Client: The target is a GCN5-related N-acetyltransferase from Agrococcus jejuensis.

Target sequence: MRSHPSPPDGTTDAADSRQPLVSRRAPPYPGCMSESPEVEIVDAAEQGRFELRVGGELVSFVDYADHDGRRAFPHTQTYPEFGGRGYGTQVVRAALDEAVAAGRSVVPSCPFVRAVVQQHPAEYGALVA

Starting minibinder: QLNITKEELDELVQSLVASIVIAAEDGDEKMIEAVKKLFVLVFKQLSKEDQKEFIRLTRKHKNALPYEEYKYDPNFIKALKTLQEVIEELEKQ

Structure prediction before any mutation:
């Protein structure tokens, strides 16, 4: 899985790997550190997204945008080589857990985020009210 | 047979639909297949009247998903195709 190559020729993936998220990210979200010891989830505020990284490699993310005092989550991505391992759910839950802790109102625009909220109404239902 | 209100049936269908969306977005093919089987198992425990409502609700929740905004996301399209397959299977029962 981590055979995703170091980009020898400045390939698109190498350019994305240079994102300051690895070097200047907000601290890992505390709840996520206790769930997977090799997984790091950070709030990449400069990119407007929560990122999940495994061994420094970007695996999954959830974008956010703040409008009118509410946080929208319009897009998620888990790269296909990392599929089927629950990483997308982990990063989305980390973003929702942060929203709970911060007392945020949420717009679950993305169908995936909406589905996660729907599966955990006791934890996240108040965010969407 | 399940003794279930219309509201409880709607919540159950919404949860099953959400499970397909999550499994597709996670790329979890084993979970997709498990949830497809679960739709059928739940359906078979319902009265004939509730079976009709279950199909109607599955279609309602599928059609409420934001196709125009997310139609180029292959995992989202996989979820929609999976739900259509479920509906067709339930209609054969």
């Amino acid at each position: 899985m981590r055979s995703h190559p170091s980009p020898p020729d400045g390939t698109t993936d190498a350019a994305d790997s240079r994102q300051p998220l690895v070097s200047r990210r907000a601290p890992p979200y505390p709840g996520c550190m206790s769930e997977s010891p090799e997984v790091e989830i950070v709030d990449a505020a400069e990119q407007g997204r929560f990122e999940l990284r495994v061994g420094g490699e970007l695996v999954s993310f959830v974008d956010y945008a703040d409008h009118d005092g509410r946080r929208a989550f319009p897009h998620t991505q888990t790269y296909p080589e990392f599929g089927g391992r629950g990483y997308g759910t982990q990063v989305v839950r980390a973003a929702l857990d942060e929203a709970v802790a911060a007392g945020r109102s949420v717009v679950p625009s993305c169908p995936f985020v909406r589905a996660v909220v729907q599966q955990h109404p006791a934890e996240y239902g108040a965010l969407v009210a | 047979q399940l003794n279930i209100t219309k509201e409880e049936l709607d919540e159950l269908v919404q949860s099953l639909v959400a499970s397909i969306v999550i499994a597709a977005e996670d790329g979890d093919e084993k979970m997709i297949e498990a949830v497809k089987k679960l739709f059928v198992l739940v359906f078979k425990q319902l009265s004939k009247e509730d079976q009709k409502e279950f199909i109607r609700l599955t279609r309602k929740h599928k059609n409420a998903l934001p196709y125009e905004e997310y139609k180029y996301d292959p995992n989202f399209i996989k979820a929609l195709k999976t739900l259509q397959e479920v509906i067709e299977e339930l209609e054969k029962q």

Consultant: Every structure and binding outcome discussed here is a computational prediction, not a measurement.

Client: What does S15Q do in the binder's first helix?

Consultant: Predicted affinity rises. Ser15 hydrogen-bonds to the target's Gln119. Gln15 keeps a backbone hydrogen bond to that residue, lies against it and also bonds to the backbone of neighboring Gln118, although the binder's Gln14 loses its contact there. The longer reach probably helps. This design becomes the parent, the basis for further substitutions.

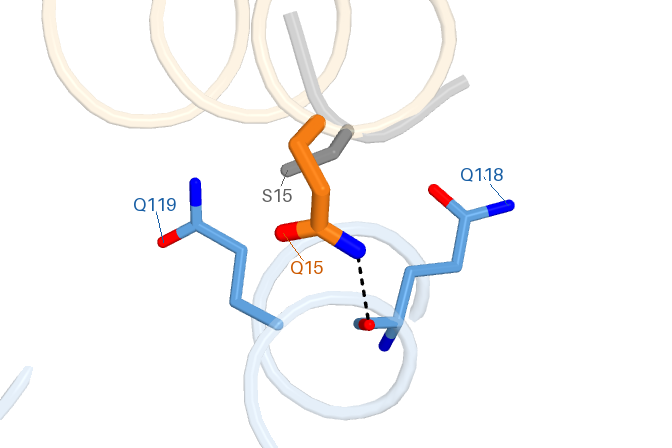
S15Q beside target Gln118 and Gln119, with the old side chain gray, the new one orange and target residues blue. The close-ups each come from a single predicted structure, whose polar contacts are dashed; the description keeps to bonds found in a majority of the models.

Client: And A18I, a turn along that helix?

Consultant: It is expected to reduce affinity sharply. Ala18 sits against the target's Ala115 and Gln119, whereas isoleucine yields no reliable binding arrangement. The helices likely approach too closely here for a branched side chain. Ala18 stays.

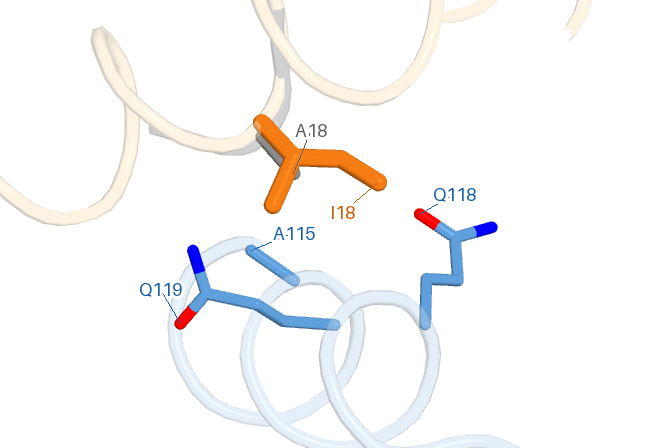
A18I near target Ala115, Gln118 and Gln119.

Client: How does I22Y fare?

Consultant: Predicted affinity falls steeply. Ile22 nestles among the target's Phe112, Ala115, Val116 and Gln119, a mostly nonpolar patch. With tyrosine the binder cannot be placed with confidence, perhaps because a rigid ring fits poorly there. The parent is unchanged.

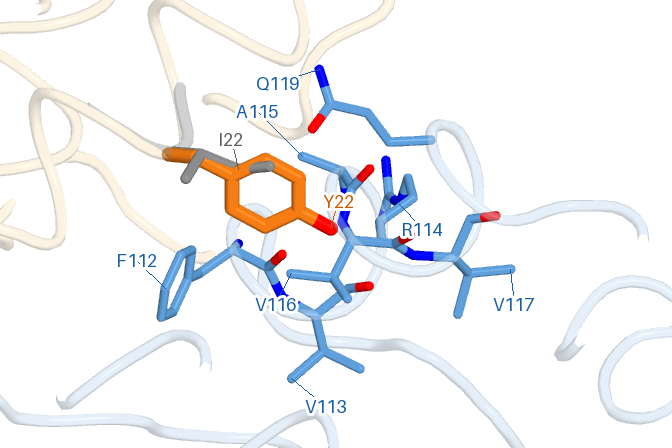
I22Y overlaid on the parent's pose, near target Phe112, Ala115, Val116 and Gln119.

Client: What about S19Q?

Consultant: Predicted affinity decreases. Ser19 hydrogen-bonds to the target's Gln119, which the new glutamine only grazes. The binder's Gln15 trades packing against Gln119 for another hydrogen bond, and its Gln14 regains contact, but that does not compensate. A short polar group seems to suit this spacing, so serine remains.

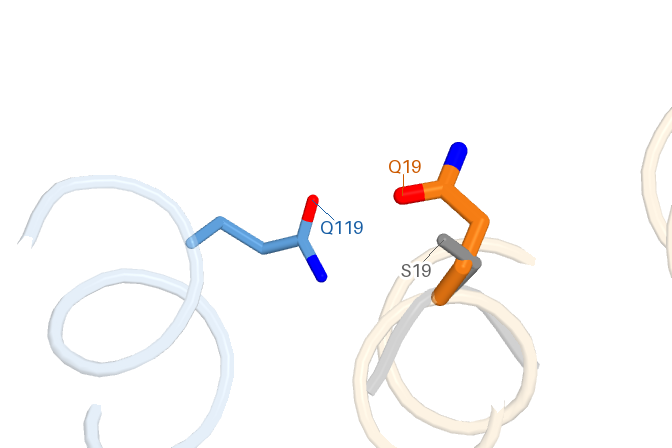
S19Q beside target Gln119.

Client: What happens with I22Q?

Consultant: Predicted affinity drops heavily, and no dependable complex emerges. Glutamine would put a polar amide where isoleucine covers the target's Phe112 and Val116, which offer it little to bond with. It is not kept.

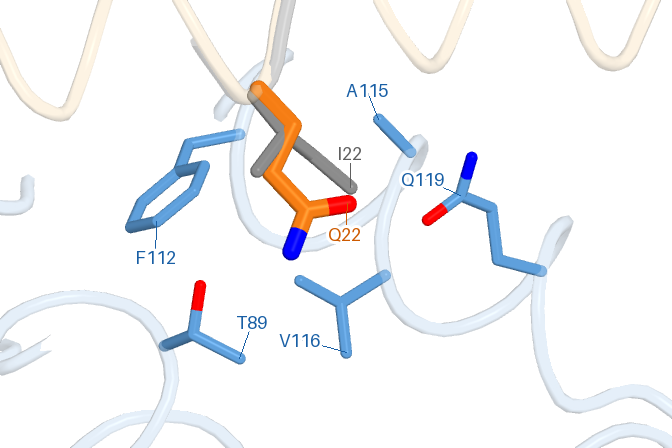
I22Q overlaid on the parent's pose, near target Thr89, Phe112, Ala115, Val116 and Gln119.

Client: And I22M?

Consultant: This too is expected to reduce affinity greatly. Methionine touches the same target residues as isoleucine, and the binder's Glu25 even gains a hydrogen bond to the target's Thr76, so the contacts do not explain the loss. Isoleucine's compact, branched shape may matter as much as its hydrophobicity, and it stays.

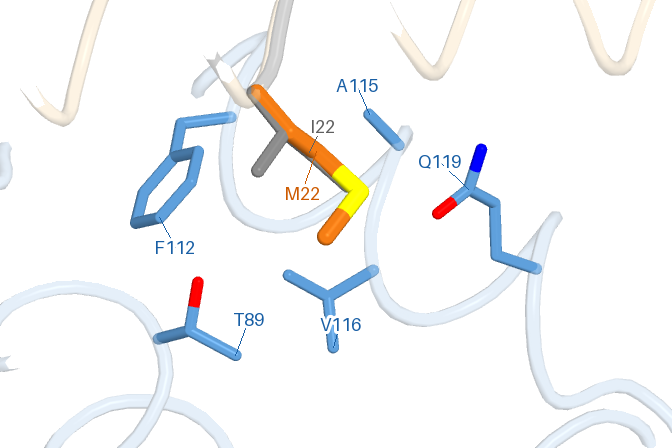
I22M among target Thr89, Phe112, Ala115, Val116 and Gln119.

Client: This round combines E25T in the first helix with Y70F in a loop. What follows?

Consultant: A large fall in predicted affinity. Thr25 touches the target's Phe112, as glutamate does. Phe70 still rests against the target's Ser109, Cys110 and Pro111, but lacks tyrosine's hydrogen bonds to the backbone of Pro74, Ser109 and Cys110. The binder's Gln15 also loses a backbone bond. The missing hydroxyl is a plausible cause, though neither substitution is isolated. Both are dropped.

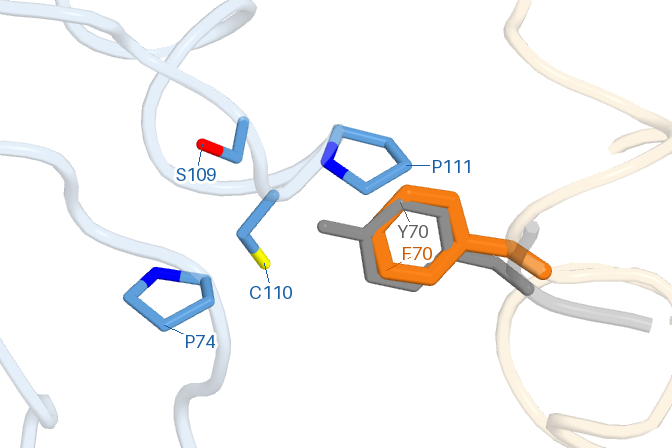
Y70F beside target Pro74, Ser109, Cys110 and Pro111.

Client: What does Q14K do?

Consultant: Predicted affinity holds about steady. Gln14 only brushes the target's Gln118, while lysine lies more fully against it. The binder's Asp26 and Gly27 gain hydrogen bonds to the target's backbone too, without clear benefit. The parent stands.

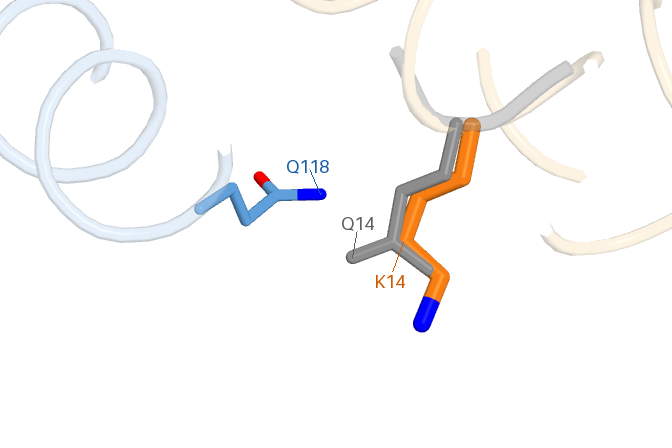
Q14K beside target Gln118.

Client: And Q14N?

Consultant: Predicted affinity hardly moves. Asparagine skims the target's Gln118 much as glutamine does. This position appears peripheral, accepting polar side chains of different lengths. Gln14 is retained.

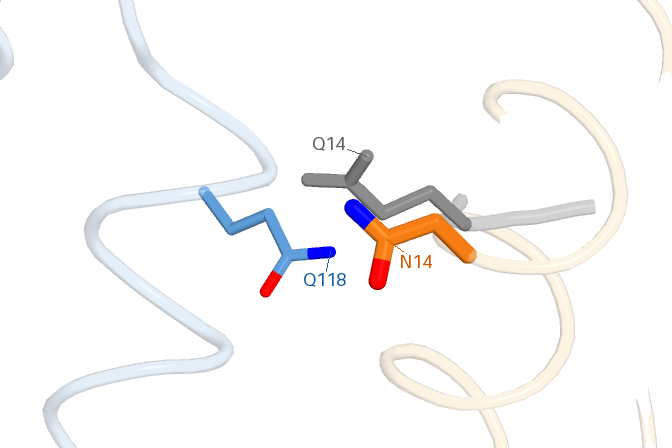
Q14N beside target Gln118.

Client: How do Q15L and I22W fare together?

Consultant: Predicted affinity decreases drastically, with no trustworthy pose. Leucine cannot make a side-chain hydrogen bond to the target's Gln118 backbone, and tryptophan may crowd the patch around its Phe112 and Val116. The other results at position 22 make tryptophan suspect, but the blame cannot be divided. Neither is kept.

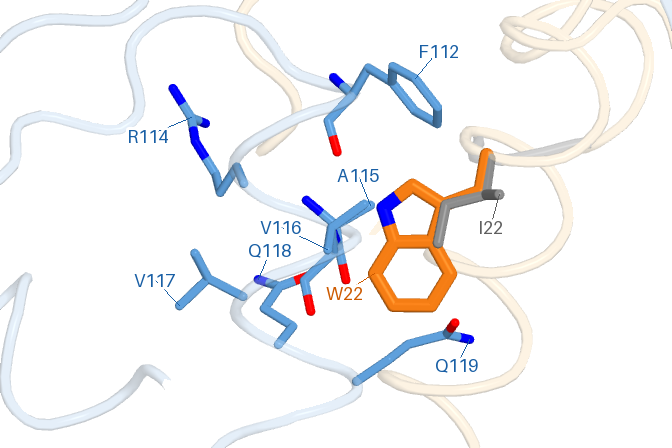
I22W overlaid on the parent's pose, near target Phe112, Ala115, Val116 and Gln119.

Client: What about Y70R?

Consultant: It is expected to reduce affinity severely, and the binder's placement becomes uncertain. Tyr70 both bonds to the target's backbone and covers its Ser109, Cys110 and Pro111. Arginine can donate hydrogen bonds, but probably cannot replace a ring holding a hydroxyl in position. Tyrosine stays.

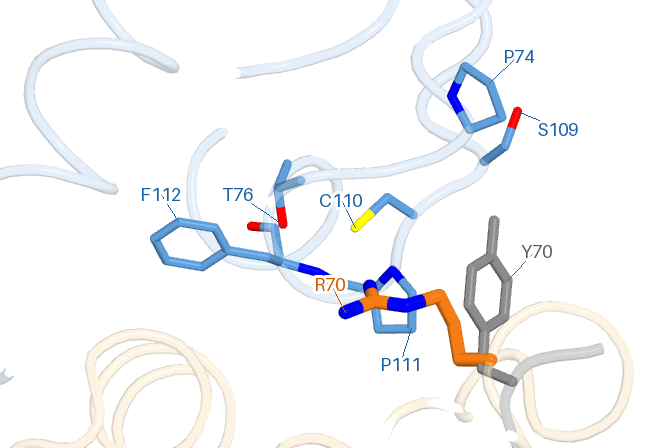
Y70R overlaid on the parent's pose, near target Pro74, Ser109, Cys110 and Pro111.

Client: And F76Y, in the binder's fourth helix?

Consultant: Predicted affinity is essentially unchanged. Either ring meets the target's Pro111, and the added hydroxyl finds no partner on the target. Extra hydrogen bonds from the binder's Asp26 and Gly27 again bring no clear gain. Phe76 remains.

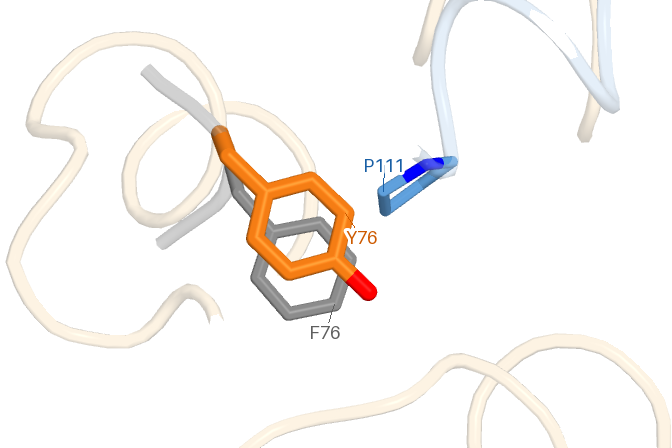
F76Y beside target Pro111.

Client: What does P66E do?

Consultant: Predicted affinity falls a long way. Pro66, in a binder loop, leans on the target's Pro111, while glutamate makes no lasting contact. The binder's Val21 also loses Pro111, and its Asp28 loses the target's Gly84. Proline likely supplies both a nonpolar surface and loop rigidity, and it is retained.

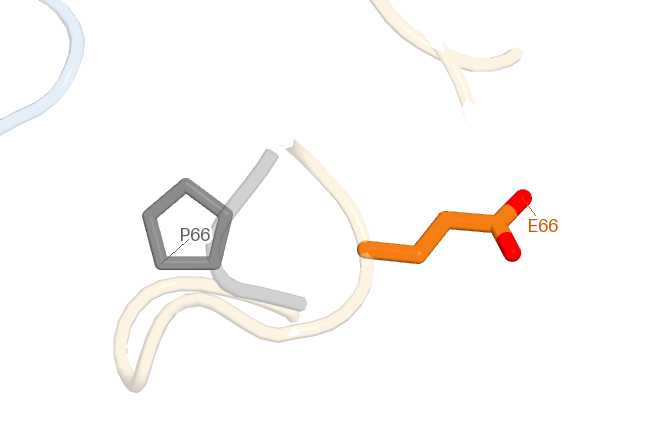
P66E with the parent laid onto the new pose, where no target residue is close enough to be drawn.

Client: How about V21I, in the first helix?

Consultant: It is expected to enhance affinity. Both side chains contact the target's Pro111 and Ala115, and the extra carbon may fill that space better. The binder's Glu25 gains a hydrogen bond to the target's Thr76, and its Asp26 adds contact with Gly86 and a bond to the Thr89 backbone, although its Tyr70 loses some packing. This is the new parent.

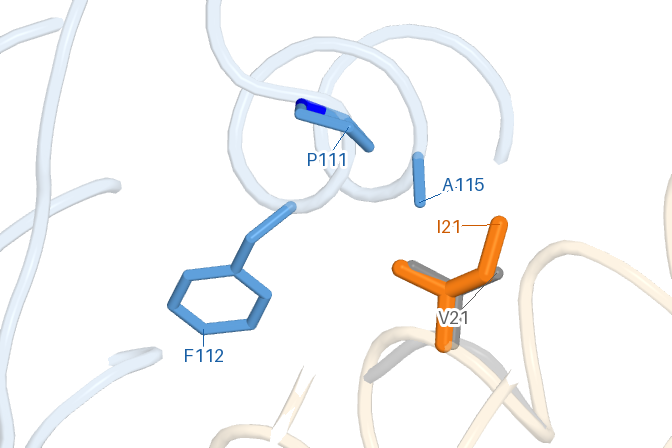
V21I near target Pro111, Phe112 and Ala115.

Client: And L65V?

Consultant: Predicted affinity decreases sharply. Leu65 only grazes the target's Pro111, and valine has no persistent contact. So small a difference does not explain the loss; leucine may support the binder loop bearing Pro66 and Tyr70. Leu65 stays.

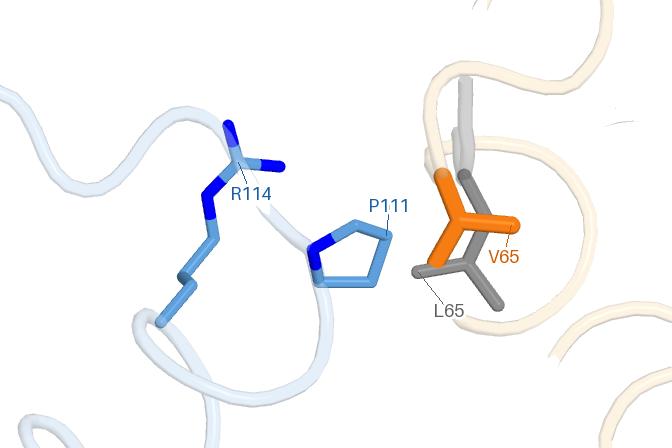
L65V near target Pro111 and Arg114.

Client: What happens with E25D?

Consultant: Predicted affinity stays about level, though the pose shifts. Glu25 bonds to the target's Thr76 and touches Phe112. Asp25 keeps Phe112 but bonds instead to the target's Arg85, Gly86, Gly88 and Thr89, mostly through their backbone. The binder's Glu69 reaches the target's His75, while its Gln15, Ile21 and Asp26 each lose an interaction. Gains and losses seem to cancel, and the parent stands.

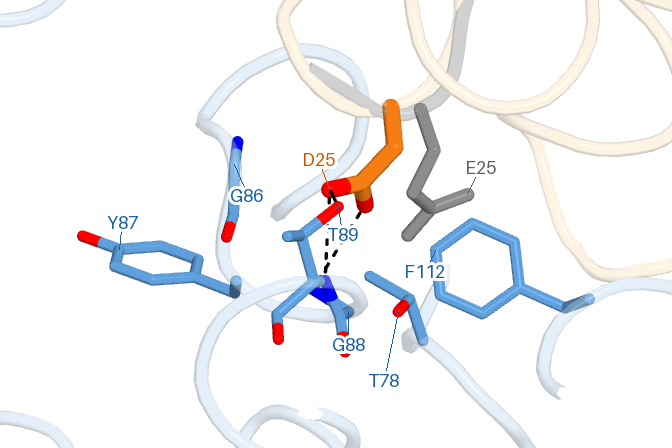
E25D with the parent laid onto the new pose, near target Gly86, Gly88, Thr89 and Phe112.

Client: What do E25Y and N75D do together?

Consultant: Predicted affinity increases. Tyr25 gives up glutamate's bond to the target's Thr76 but lies against Cys110 as well as Phe112, and the binder's Tyr70 recovers its packing with the target's Ser109. Position 75, in the binder's fourth helix, has no stable target contact with either residue. An aromatic ring on that nonpolar surface is the likelier cause, but it is not isolated. Both substitutions enter the parent.

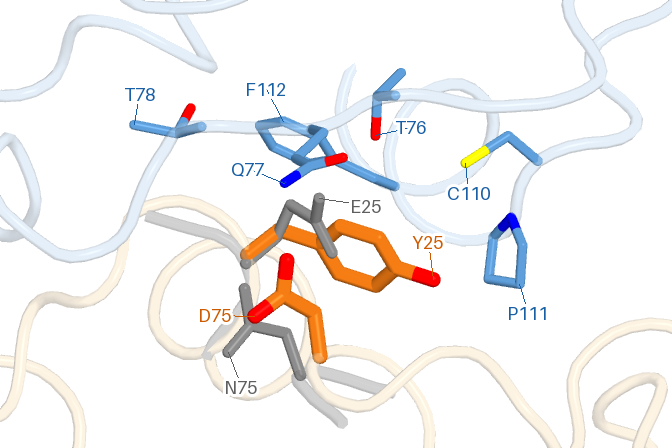
E25Y and N75D, with target residues including Thr76, Cys110 and Phe112.

Client: And D26H?

Consultant: Predicted affinity falls steeply, leaving no credible pose. Asp26 bonds backbone to backbone with the target's Gly84, touches Gly86, and hydrogen-bonds to Gly88 and Thr89 at the start of a target helix. Exposed backbone NH groups there suit a small carboxylate, which bulkier, mostly neutral histidine probably cannot mimic. Asp26 stays.

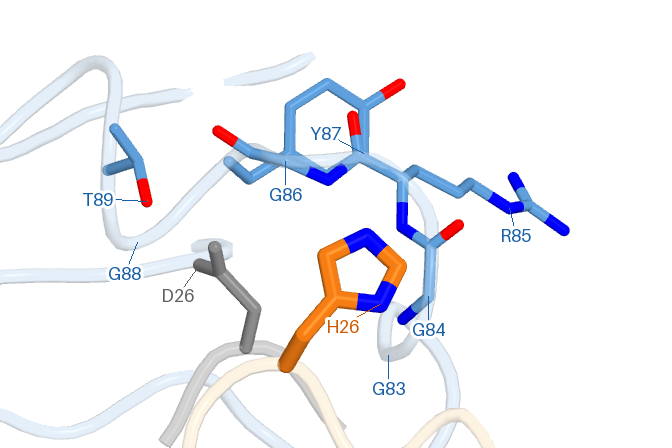
D26H overlaid on the parent's pose, near target Gly84, Gly86, Gly88 and Thr89.

Client: Which design is best overall?

Consultant: The one carrying S15Q, V21I, E25Y and N75D. Its predicted affinity is far above the starting design's, and its interface is modelled with confidence.

Final sequence: QLNITKEELDELVQQLVASIIIAAYDGDEKMIEAVKKLFVLVFKQLSKEDQKEFIRLTRKHKNALPYEEYKYDPDFIKALKTLQEVIEELEKQ

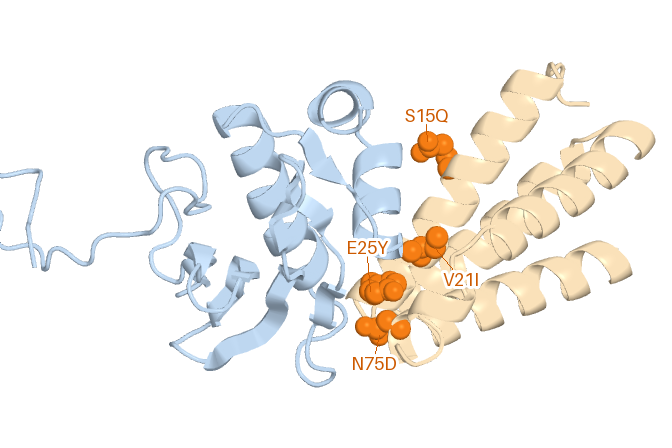
The final complex, with the target pale blue, the binder pale orange and side chains that differ from the start as orange spheres.

Client: What does this target want from a binder?

Consultant: The predictions favor closely fitted nonpolar side chains along the target's Pro111, Phe112, Ala115 and Val116. On the binder, that means small Ala18, branched Ile21 and Ile22, and probably aromatic Tyr25. Pro66 and an aromatic ring at 76 also cover the target's Pro111, with Leu65 possibly supporting the loop.

Around that core, they favor well-placed hydrogen bonds: the binder's Gln15 and Ser19 at the target's Gln118 and Gln119, its Asp26 at Gly88 and Thr89, and its Tyr70 at the backbone of Pro74, Ser109 and Cys110. Binder position 14 tolerates the polar alternatives tried.

They argue against added bulk at binder positions 18, 19 and 26, replacing Ile22 even with methionine, shortening Leu65, and putting charged residues in place of Pro66 or Tyr70. Extra contacts alone do not reliably raise predicted affinity.